# Fitting a helical minibinder to a heavy metal-associated domain protein

A binding surface made of hydrophobic side chains and charged groups sets two tasks at once: the oily parts must be covered closely, and the charges must be left with either water or a partner. The site on this heavy metal-associated domain protein from Clostridia posed that problem, with aliphatic and aromatic residues lying among lysines and carboxylates on a largely helical surface.

Target sequence: MNIKNHIIKHFIKFKVVHSIPGRLRLKVSNASKIPQEAKEYDKYVVQGLKMLDGIKDVEFNYITGSVVITYDTKKTYEEKIVKWINKVIDIVLGDFKLIEENGQDNLEFVIDTLEQKLNEAIKTI

Starting minibinder, 67 residues: SLAKKIKEEFEKDAEIAKKLLKNLIKNSKKYGKKRGVAFLLFQLWFNYVVMPAISEEDIEKFLKENQ

Co-folded model of the target and the binder:
Amino acid sequence: MNIKNHIIKHFIKFKVVHSIPGRLRLKVSNASKIPQEAKEYDKYVVQGLKMLDGIKDVEFNYITGSVVITYDTKKTYEEKIVKWINKVIDIVLGDFKLIEENGQDNLEFVIDTLEQKLNEAIKTI
Amino acid sequence: SLAKKIKEEFEKDAEIAKKLLKNLIKNSKKYGKKRGVAFLLFQLWFNYVVMPAISEEDIEKFLKENQ
């Protein structure tokens, strides 16, 4: 992990602040620094998180920095969801060089490579 | 300074991510069934919106605290 990724992880941390079967609430540090226009794009974060089977809904509150995840207890559980979120963060903070080098001319390769990384990450949680 | 150079790299990545994000959203039907598309959109969003919210001052403070 390079210095940029360390800086980012320092400023964007999360912790579980409430948990009951089927519902998990996270608090994300420094969320108030994120522009409110980011709401236009949070559906892509939801789509990515839902790759883990069992996640039903993900709701963001950018004012409080709260993320509420509802899930099917027959399919997943708190620790697995937290491990998945950490894997997703690691991949997101990963090698931007893939995008920089291939994004303009070979976008399908970038998409396929990311899908492979995600499939591997799901297998290891 | 090192903090300034790092901030400049965040801004460079943000500009690349902005262009690709807009193009990918425009062409999302072409790629929309692959799960990697949703994750790429997330990664581009993160680099365009979240990383630039980290100021040069935030970076300088981090570097001083982690010498």
């Amino acid at each position: 992990m390079n210095i940029k990724n360390h800086i980012i992880k320092h400023f964007i941390k999360f912790k579980v602040v409430h948990s009951i079967p089927g519902r998990l609430r996270l608090k994300v540090s420094n969320a108030s620094k994120i522009p409110q226009e980011a709401k236009e794009y949070d559906k892509y974060v939801v789509q990515g998180l839902k790759m883990l089977d069992g996640i039903k809904d993900v709701e963001f509150n950018y004012i409080t920095g709260s993320v509420v995840i509802t899930y099917d207890t027959k399919k997943t559980y708190e620790e697995k969801i937290v491990k998945w979120i950490n894997k997703v963060i690691d991949i997101v903070l990963g090698d931007f060089k893939l995008i920089e080098e291939n994004g303009q001319d070979n976008l399908e390769f970038v998409i396929d490579t990311l899908e492979q990384k995600l499939n591997e990450a799901i297998k290891t949680i | 300074s090192l903090a300034k150079k790092i901030k400049e790299e965040f801004e460079k990545d943000a500009e690349i991510a902005k262009k690709l994000l807009k193009n990918l959203i425009k062409n999302s039907k072409k790629y929309g069934k692959k799960r990697g598309v949703a994750f790429l959109l997330f990664q581009l969003w993160f680099n365009y919106v979240v990383m630039p919210a980290i100021s040069e001052e935030d970076i300088e403070k981090f570097l001083k605290e982690n010498q």

Nothing was measured in the laboratory; all structures and changes in binding were computed. Each mutant was made from, and compared with, the best design up to that point, called the working design.

## A38I

Placing A38I in the binder's second helix gave a comparable predicted binder, and the starting design was retained. Ala38 had rested against target Gln47, and isoleucine reached target Met51 as well. The larger side chain evidently had room, but its extra packing brought no clear benefit.

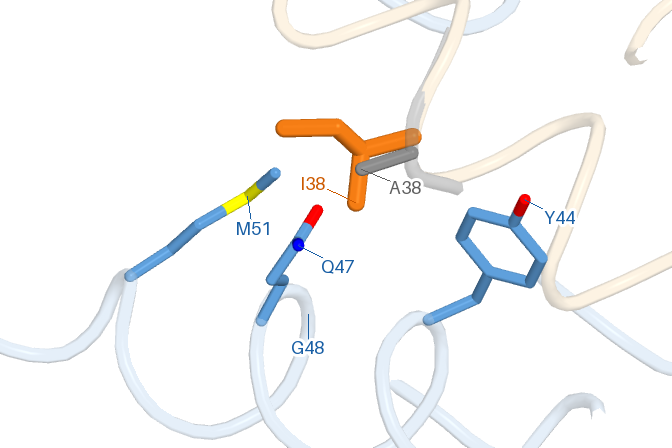
A38I beside target Gln47 and Met51, with the old side chain in gray, the new one in orange and target residues in blue. Throughout, dashed lines are the polar contacts of just the one model drawn; only those that persist from model to model count as bonds in the text.

## K12N

The first-helix mutant K12N was neither a better nor a poorer predicted binder and was set aside. Lys12 had formed a salt bridge with target Glu100, whereas asparagine found no lasting partner. Water competes for charged groups, which may explain why this ion pair was dispensable.

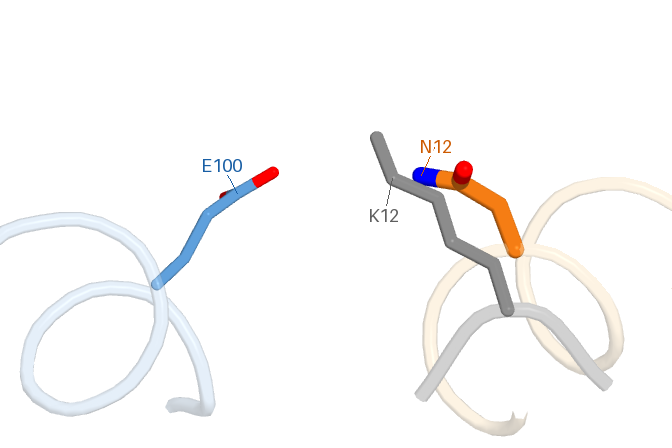
K12N with target Glu100.

## Y31M

Y31M, late in the first helix, yielded a similar predicted binder and was not adopted. Methionine lay against target Leu107 and Ile111 just as tyrosine had, suggesting that this aliphatic patch did not require an aromatic partner.

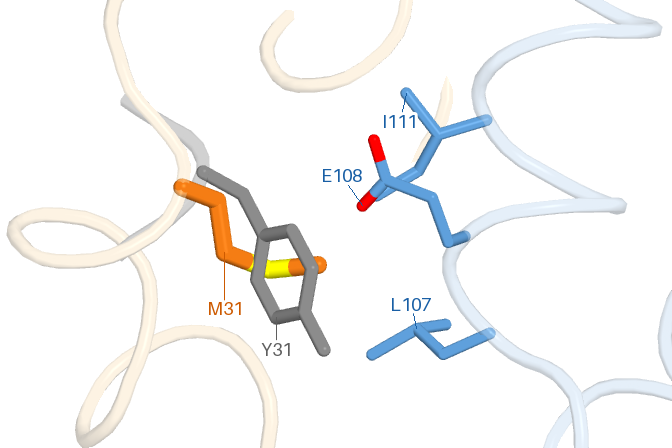
Y31M near target Leu107, Glu108 and Ile111.

## F10W

With F10W in the first helix, the mutant was about as good a predicted binder as the start, which stayed in place. Tryptophan preserved phenylalanine's contacts with target Lys4 and Ile8 and extended to Ile7. Binder Ile6 meanwhile parted from target Ile3, so packing seemed to shift rather than improve.

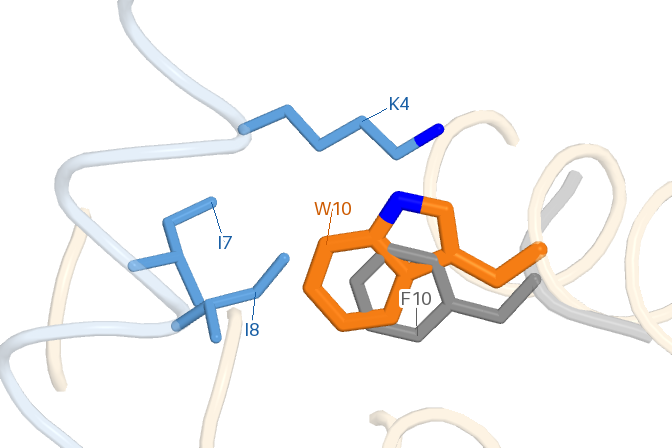
F10W with target Lys4, Ile7 and Ile8.

## L21I/K34R

The double mutant L21I/K34R was an essentially unchanged predicted binder and was dropped. In the first helix, isoleucine took over leucine's contact with target Tyr41. In the following loop, Arg34 kept lysine's salt bridges to target Glu108 and Asp112 and added Glu115. Binder Arg35, however, lost its salt bridge and backbone hydrogen bond to that glutamate, so the arginines may simply have traded a partner.

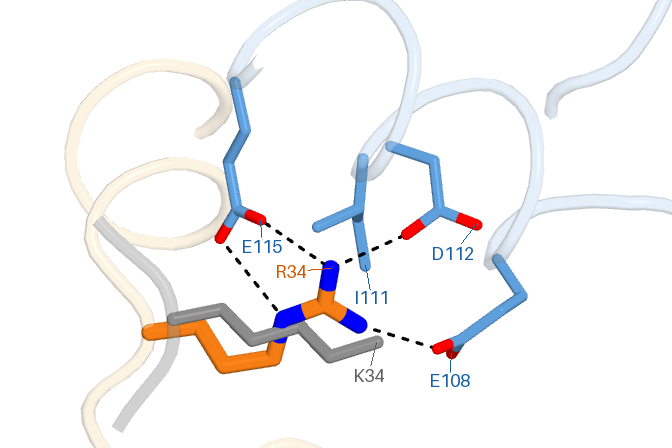
K34R among target Glu108, Ile111, Asp112 and Glu115.

## D13E/N47H

D13E/N47H made a better predicted binder and became the working design. Glu13, in the first helix, paired with target Lys4 and touched Phe96, as aspartate had. In the second helix, His47 retained asparagine's contact with target Phe96 and also reached Val92. A longer acid might pair more comfortably, and a ring might cover the hydrophobic surface better, but the gain could not be assigned to either mutation alone.

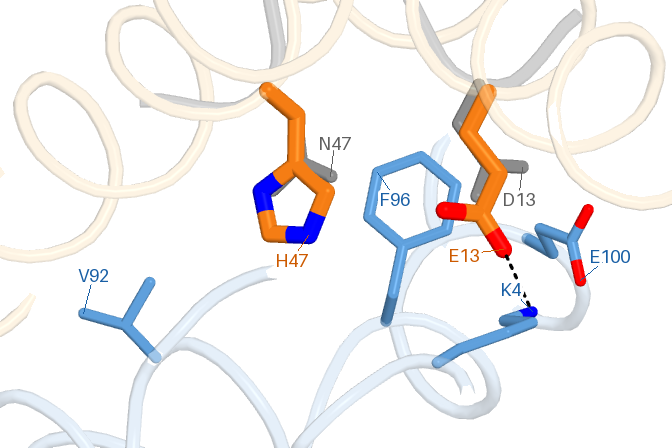
D13E/N47H with target Lys4, Val92, Phe96 and Glu100.

## H47I

Replacing the new histidine through H47I produced a roughly equivalent predicted binder, so His47 stayed. Isoleucine held on to target Phe96 but not Val92. Neither the imidazole ring nor its Val92 contact therefore appeared essential in this background.

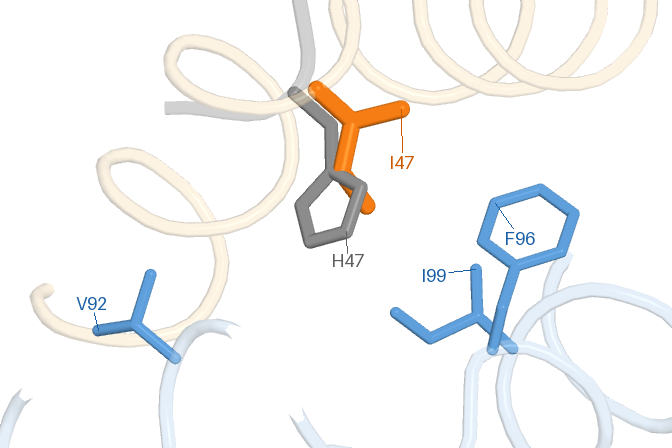
H47I near target Val92, Phe96 and Ile99.

## M51R

A better predicted binder came from M51R, late in the second helix, and the mutation was carried forward. Methionine had touched target Ile8, while arginine spanned Ile8 and Phe96. Nearby, binder His47 gained a hydrogen bond to the backbone of target Val92, although binder Ile16 and Ala17 withdrew from Phe96. Arginine combines a hydrocarbon stem with a cationic tip that can favor either an aromatic ring or water, which plausibly suited this spot.

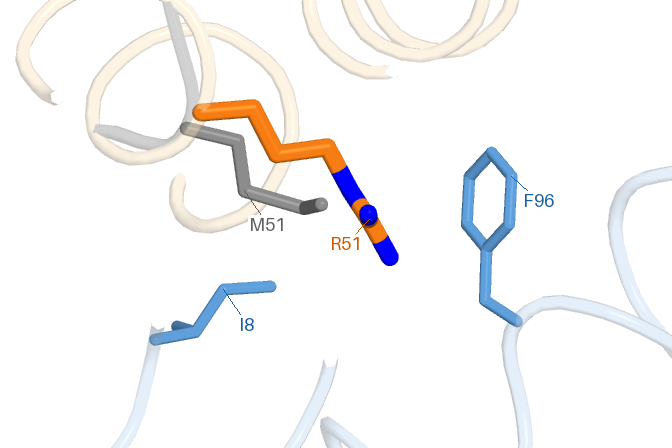
M51R with target Ile8 and Phe96.

## P52K

The P52K mutant was a better predicted binder and took over as the working design. Proline had made no persistent target contact, and lysine only grazed target Pro35, so direct contacts explained little. Proline lacks the amide hydrogen used in helical bonding, and its removal may have relaxed the end of the second helix. Consistent with a local adjustment, binder Tyr48 acquired a hydrogen bond to target Glu37.

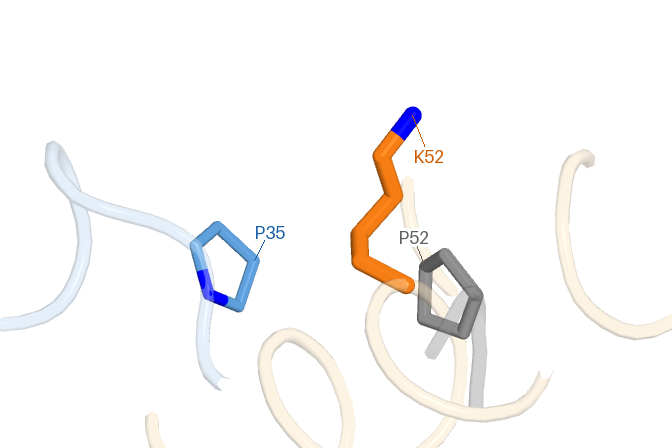
P52K beside target Pro35.

## Q43Y

Q43Y, midway along the second helix, gave a far poorer predicted binder and was rejected. Gln43 had nestled among target Val92, Ile99 and Leu114 while hydrogen-bonding to Asp95. Tyrosine kept those hydrophobic neighbors but bonded to the Asp95 backbone instead, and binder Leu40 lost touch with target Ile99. The rigid ring was probably too bulky for a space that accommodated a slender amide.

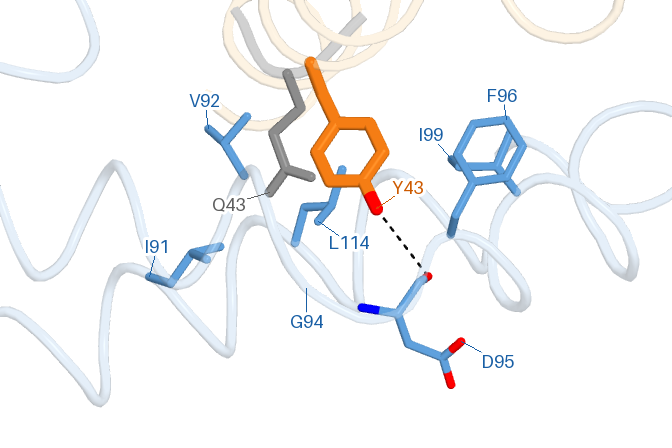
Q43Y amid target Val92, Asp95, Ile99 and Leu114.

## V50M

The second-helix mutation V50M resulted in a poorer predicted binder, and valine was kept. Methionine added target Ile12 to valine's contact with Ile8, but binder Val49 and Ala53 separated from target Ile34 and Lys33, respectively. The longer chain may have gained its reach at the expense of its neighbors' fit.

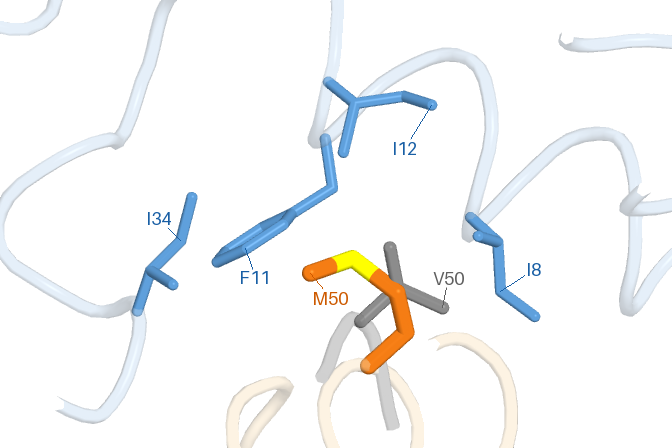
V50M with target Ile8, Phe11, Ile12 and Ile34.

## F39L

As a predicted binder, F39L was poorer than the working design and was discarded. Early in the second helix, Phe39 had bridged target Ile91 and Val92 on one side and Leu114 and Leu118 on the other. Leucine reached only the target leucines, suggesting that the breadth of the ring mattered as well as its hydrophobicity.

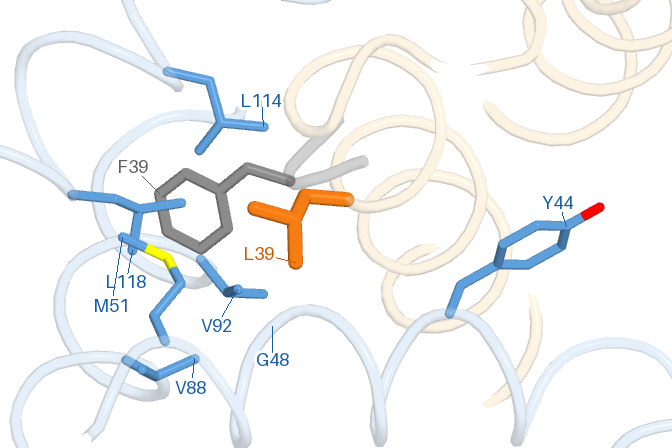
F39L among target Val88, Val92, Leu114 and Leu118.

## G36I

Introducing G36I near the start of the second helix left the design much the same as a predicted binder, and glycine remained. Its backbone hydrogen bond to target Glu115 gave way to isoleucine packing against Ile111, Leu114 and Glu115. Binder Lys33 also replaced Lys34 as the partner of target Asp112. These exchanges may have roughly cancelled.

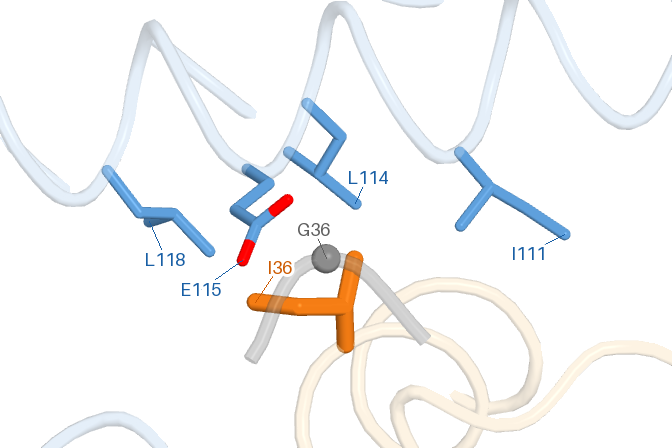
G36I with target Ile111, Leu114, Glu115 and Leu118.

## R35P/A38I

R35P/A38I was a predicted binder on a par with the working design and was not taken up. Arg35 had hydrogen-bonded to target Asn119, whereas proline leaned on target Glu115. Ile38 again added target Met51 to alanine's Gln47 contact. Proline is often tolerated at the beginning of a helix, as it apparently was here.

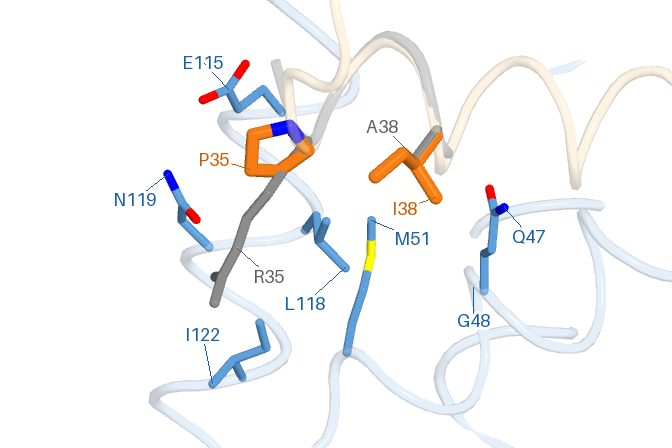
R35P/A38I near target Gln47, Met51, Glu115 and Asn119.

## I25L

The first-helix swap I25L made no appreciably better or poorer predicted binder, and isoleucine stayed. Ile25 had lain against target Tyr41 and Tyr44, while leucine merely brushed Tyr41. Close packing from this position thus seemed to contribute little.

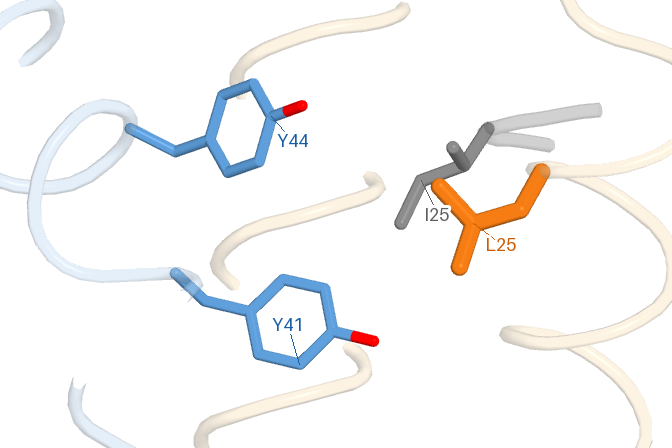
I25L beside target Tyr41 and Tyr44.

## F46L

F46L, in the second helix, gave a comparable predicted binder and was not carried forward. Phe46 had contacted target Ile8, Ile12, Val92 and Leu93, of which leucine retained only Val92. Binder Val50 picked up target Ile12, perhaps compensating in part for the missing ring.

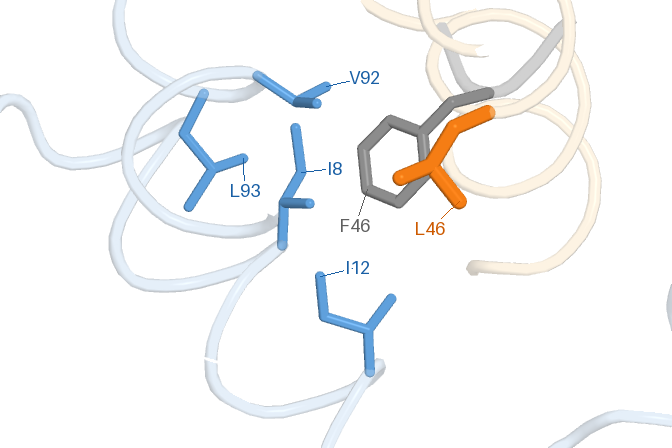
F46L with target Ile8, Ile12, Val92 and Leu93.

## R51K

With R51K, the mutant was about equally good as a predicted binder, so arginine was retained. In the working design Arg51 rested on target Phe96, whereas lysine turned to target Ile8, and binder Ile16 and Ala17 returned to Phe96. A specific pairing of arginine with the ring therefore seemed unnecessary.

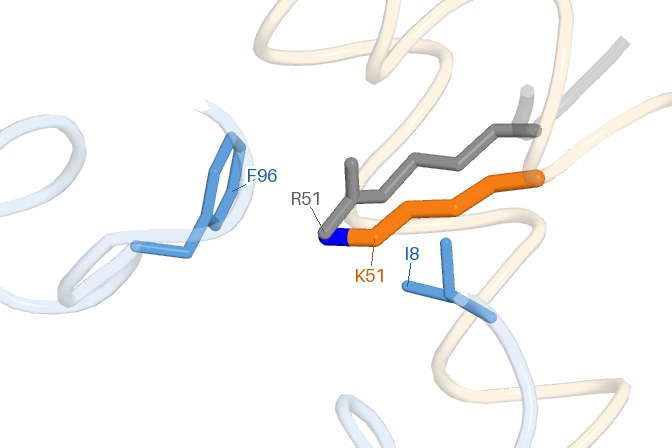
R51K near target Ile8 and Phe96.

## R51L

R51L led to a poorer predicted binder and was rejected. Like lysine, leucine exchanged target Phe96 for Ile8, and in both mutants binder Gln43 lost its hydrogen bond to target Asp95. Those changes could not explain the different outcomes. Since arginine and lysine were comparable, while methionine and leucine each fared worse than arginine, positive charge was the likelier advantage at this position.

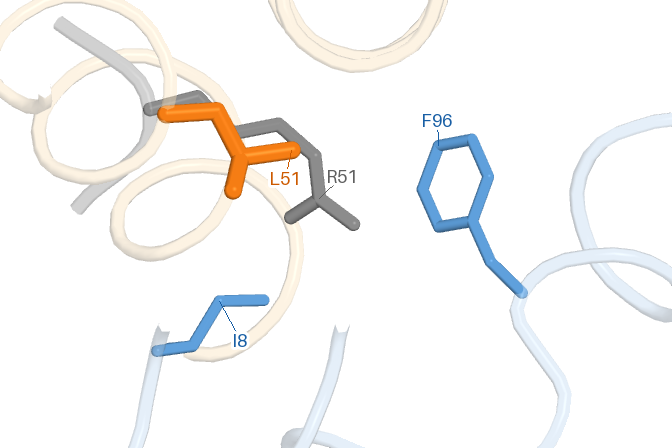
R51L with target Ile8 and Phe96.

## F46V

The F46V mutant was a poorer predicted binder, leaving Phe46 in place. Valine kept target Val92 and lost Ile8, Ile12 and Leu93, exactly as leucine had, so its contact partners did not account for the difference. Being shorter and branched close to the backbone, valine may have left a larger cavity or supported the helix less well.

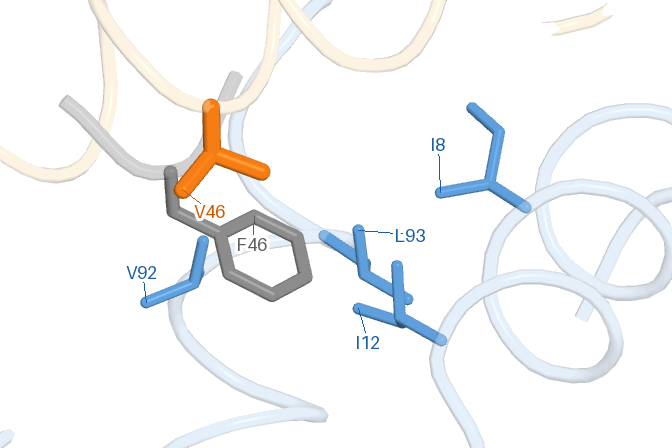
F46V among target Ile8, Ile12, Val92 and Leu93.

## D13E/N47H/M51R/P52K and the preferences of the site

The best design overall carried D13E/N47H/M51R/P52K. It was a far better predicted binder than the start, and its interface was modelled with confidence.

Final sequence: SLAKKIKEEFEKEAEIAKKLLKNLIKNSKKYGKKRGVAFLLFQLWFHYVVRKAISEEDIEKFLKENQ

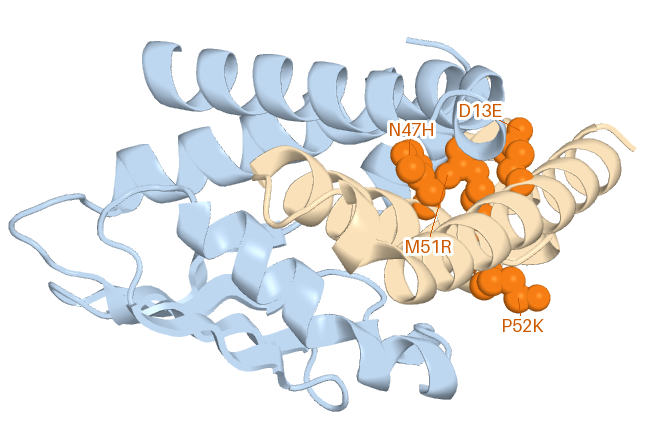
The final complex, with the target in pale blue, the binder in pale orange and side chains that differ from the start as orange spheres.

The binder's second helix carried the center of the modelled interface. There the predictions favored a broad aromatic residue at position 39, a slim polar glutamine at 43, a hydrophobic residue the size of leucine or phenylalanine at 46, and a compact valine at 50. They also favored a long cation at 51, lysine over proline at 52, and Glu13 together with His47, although isoleucine served about as well at 47.

Binder positions 10, 12, 25, 31, 36 and 38 tolerated the substitutions tried, and extra contacts there brought no clear reward. The changes to avoid, according to the predictions, were a bulky ring at 43, a longer chain at 50, an uncharged hydrophobic residue at 51, and shrinking Phe39 to leucine or Phe46 to valine.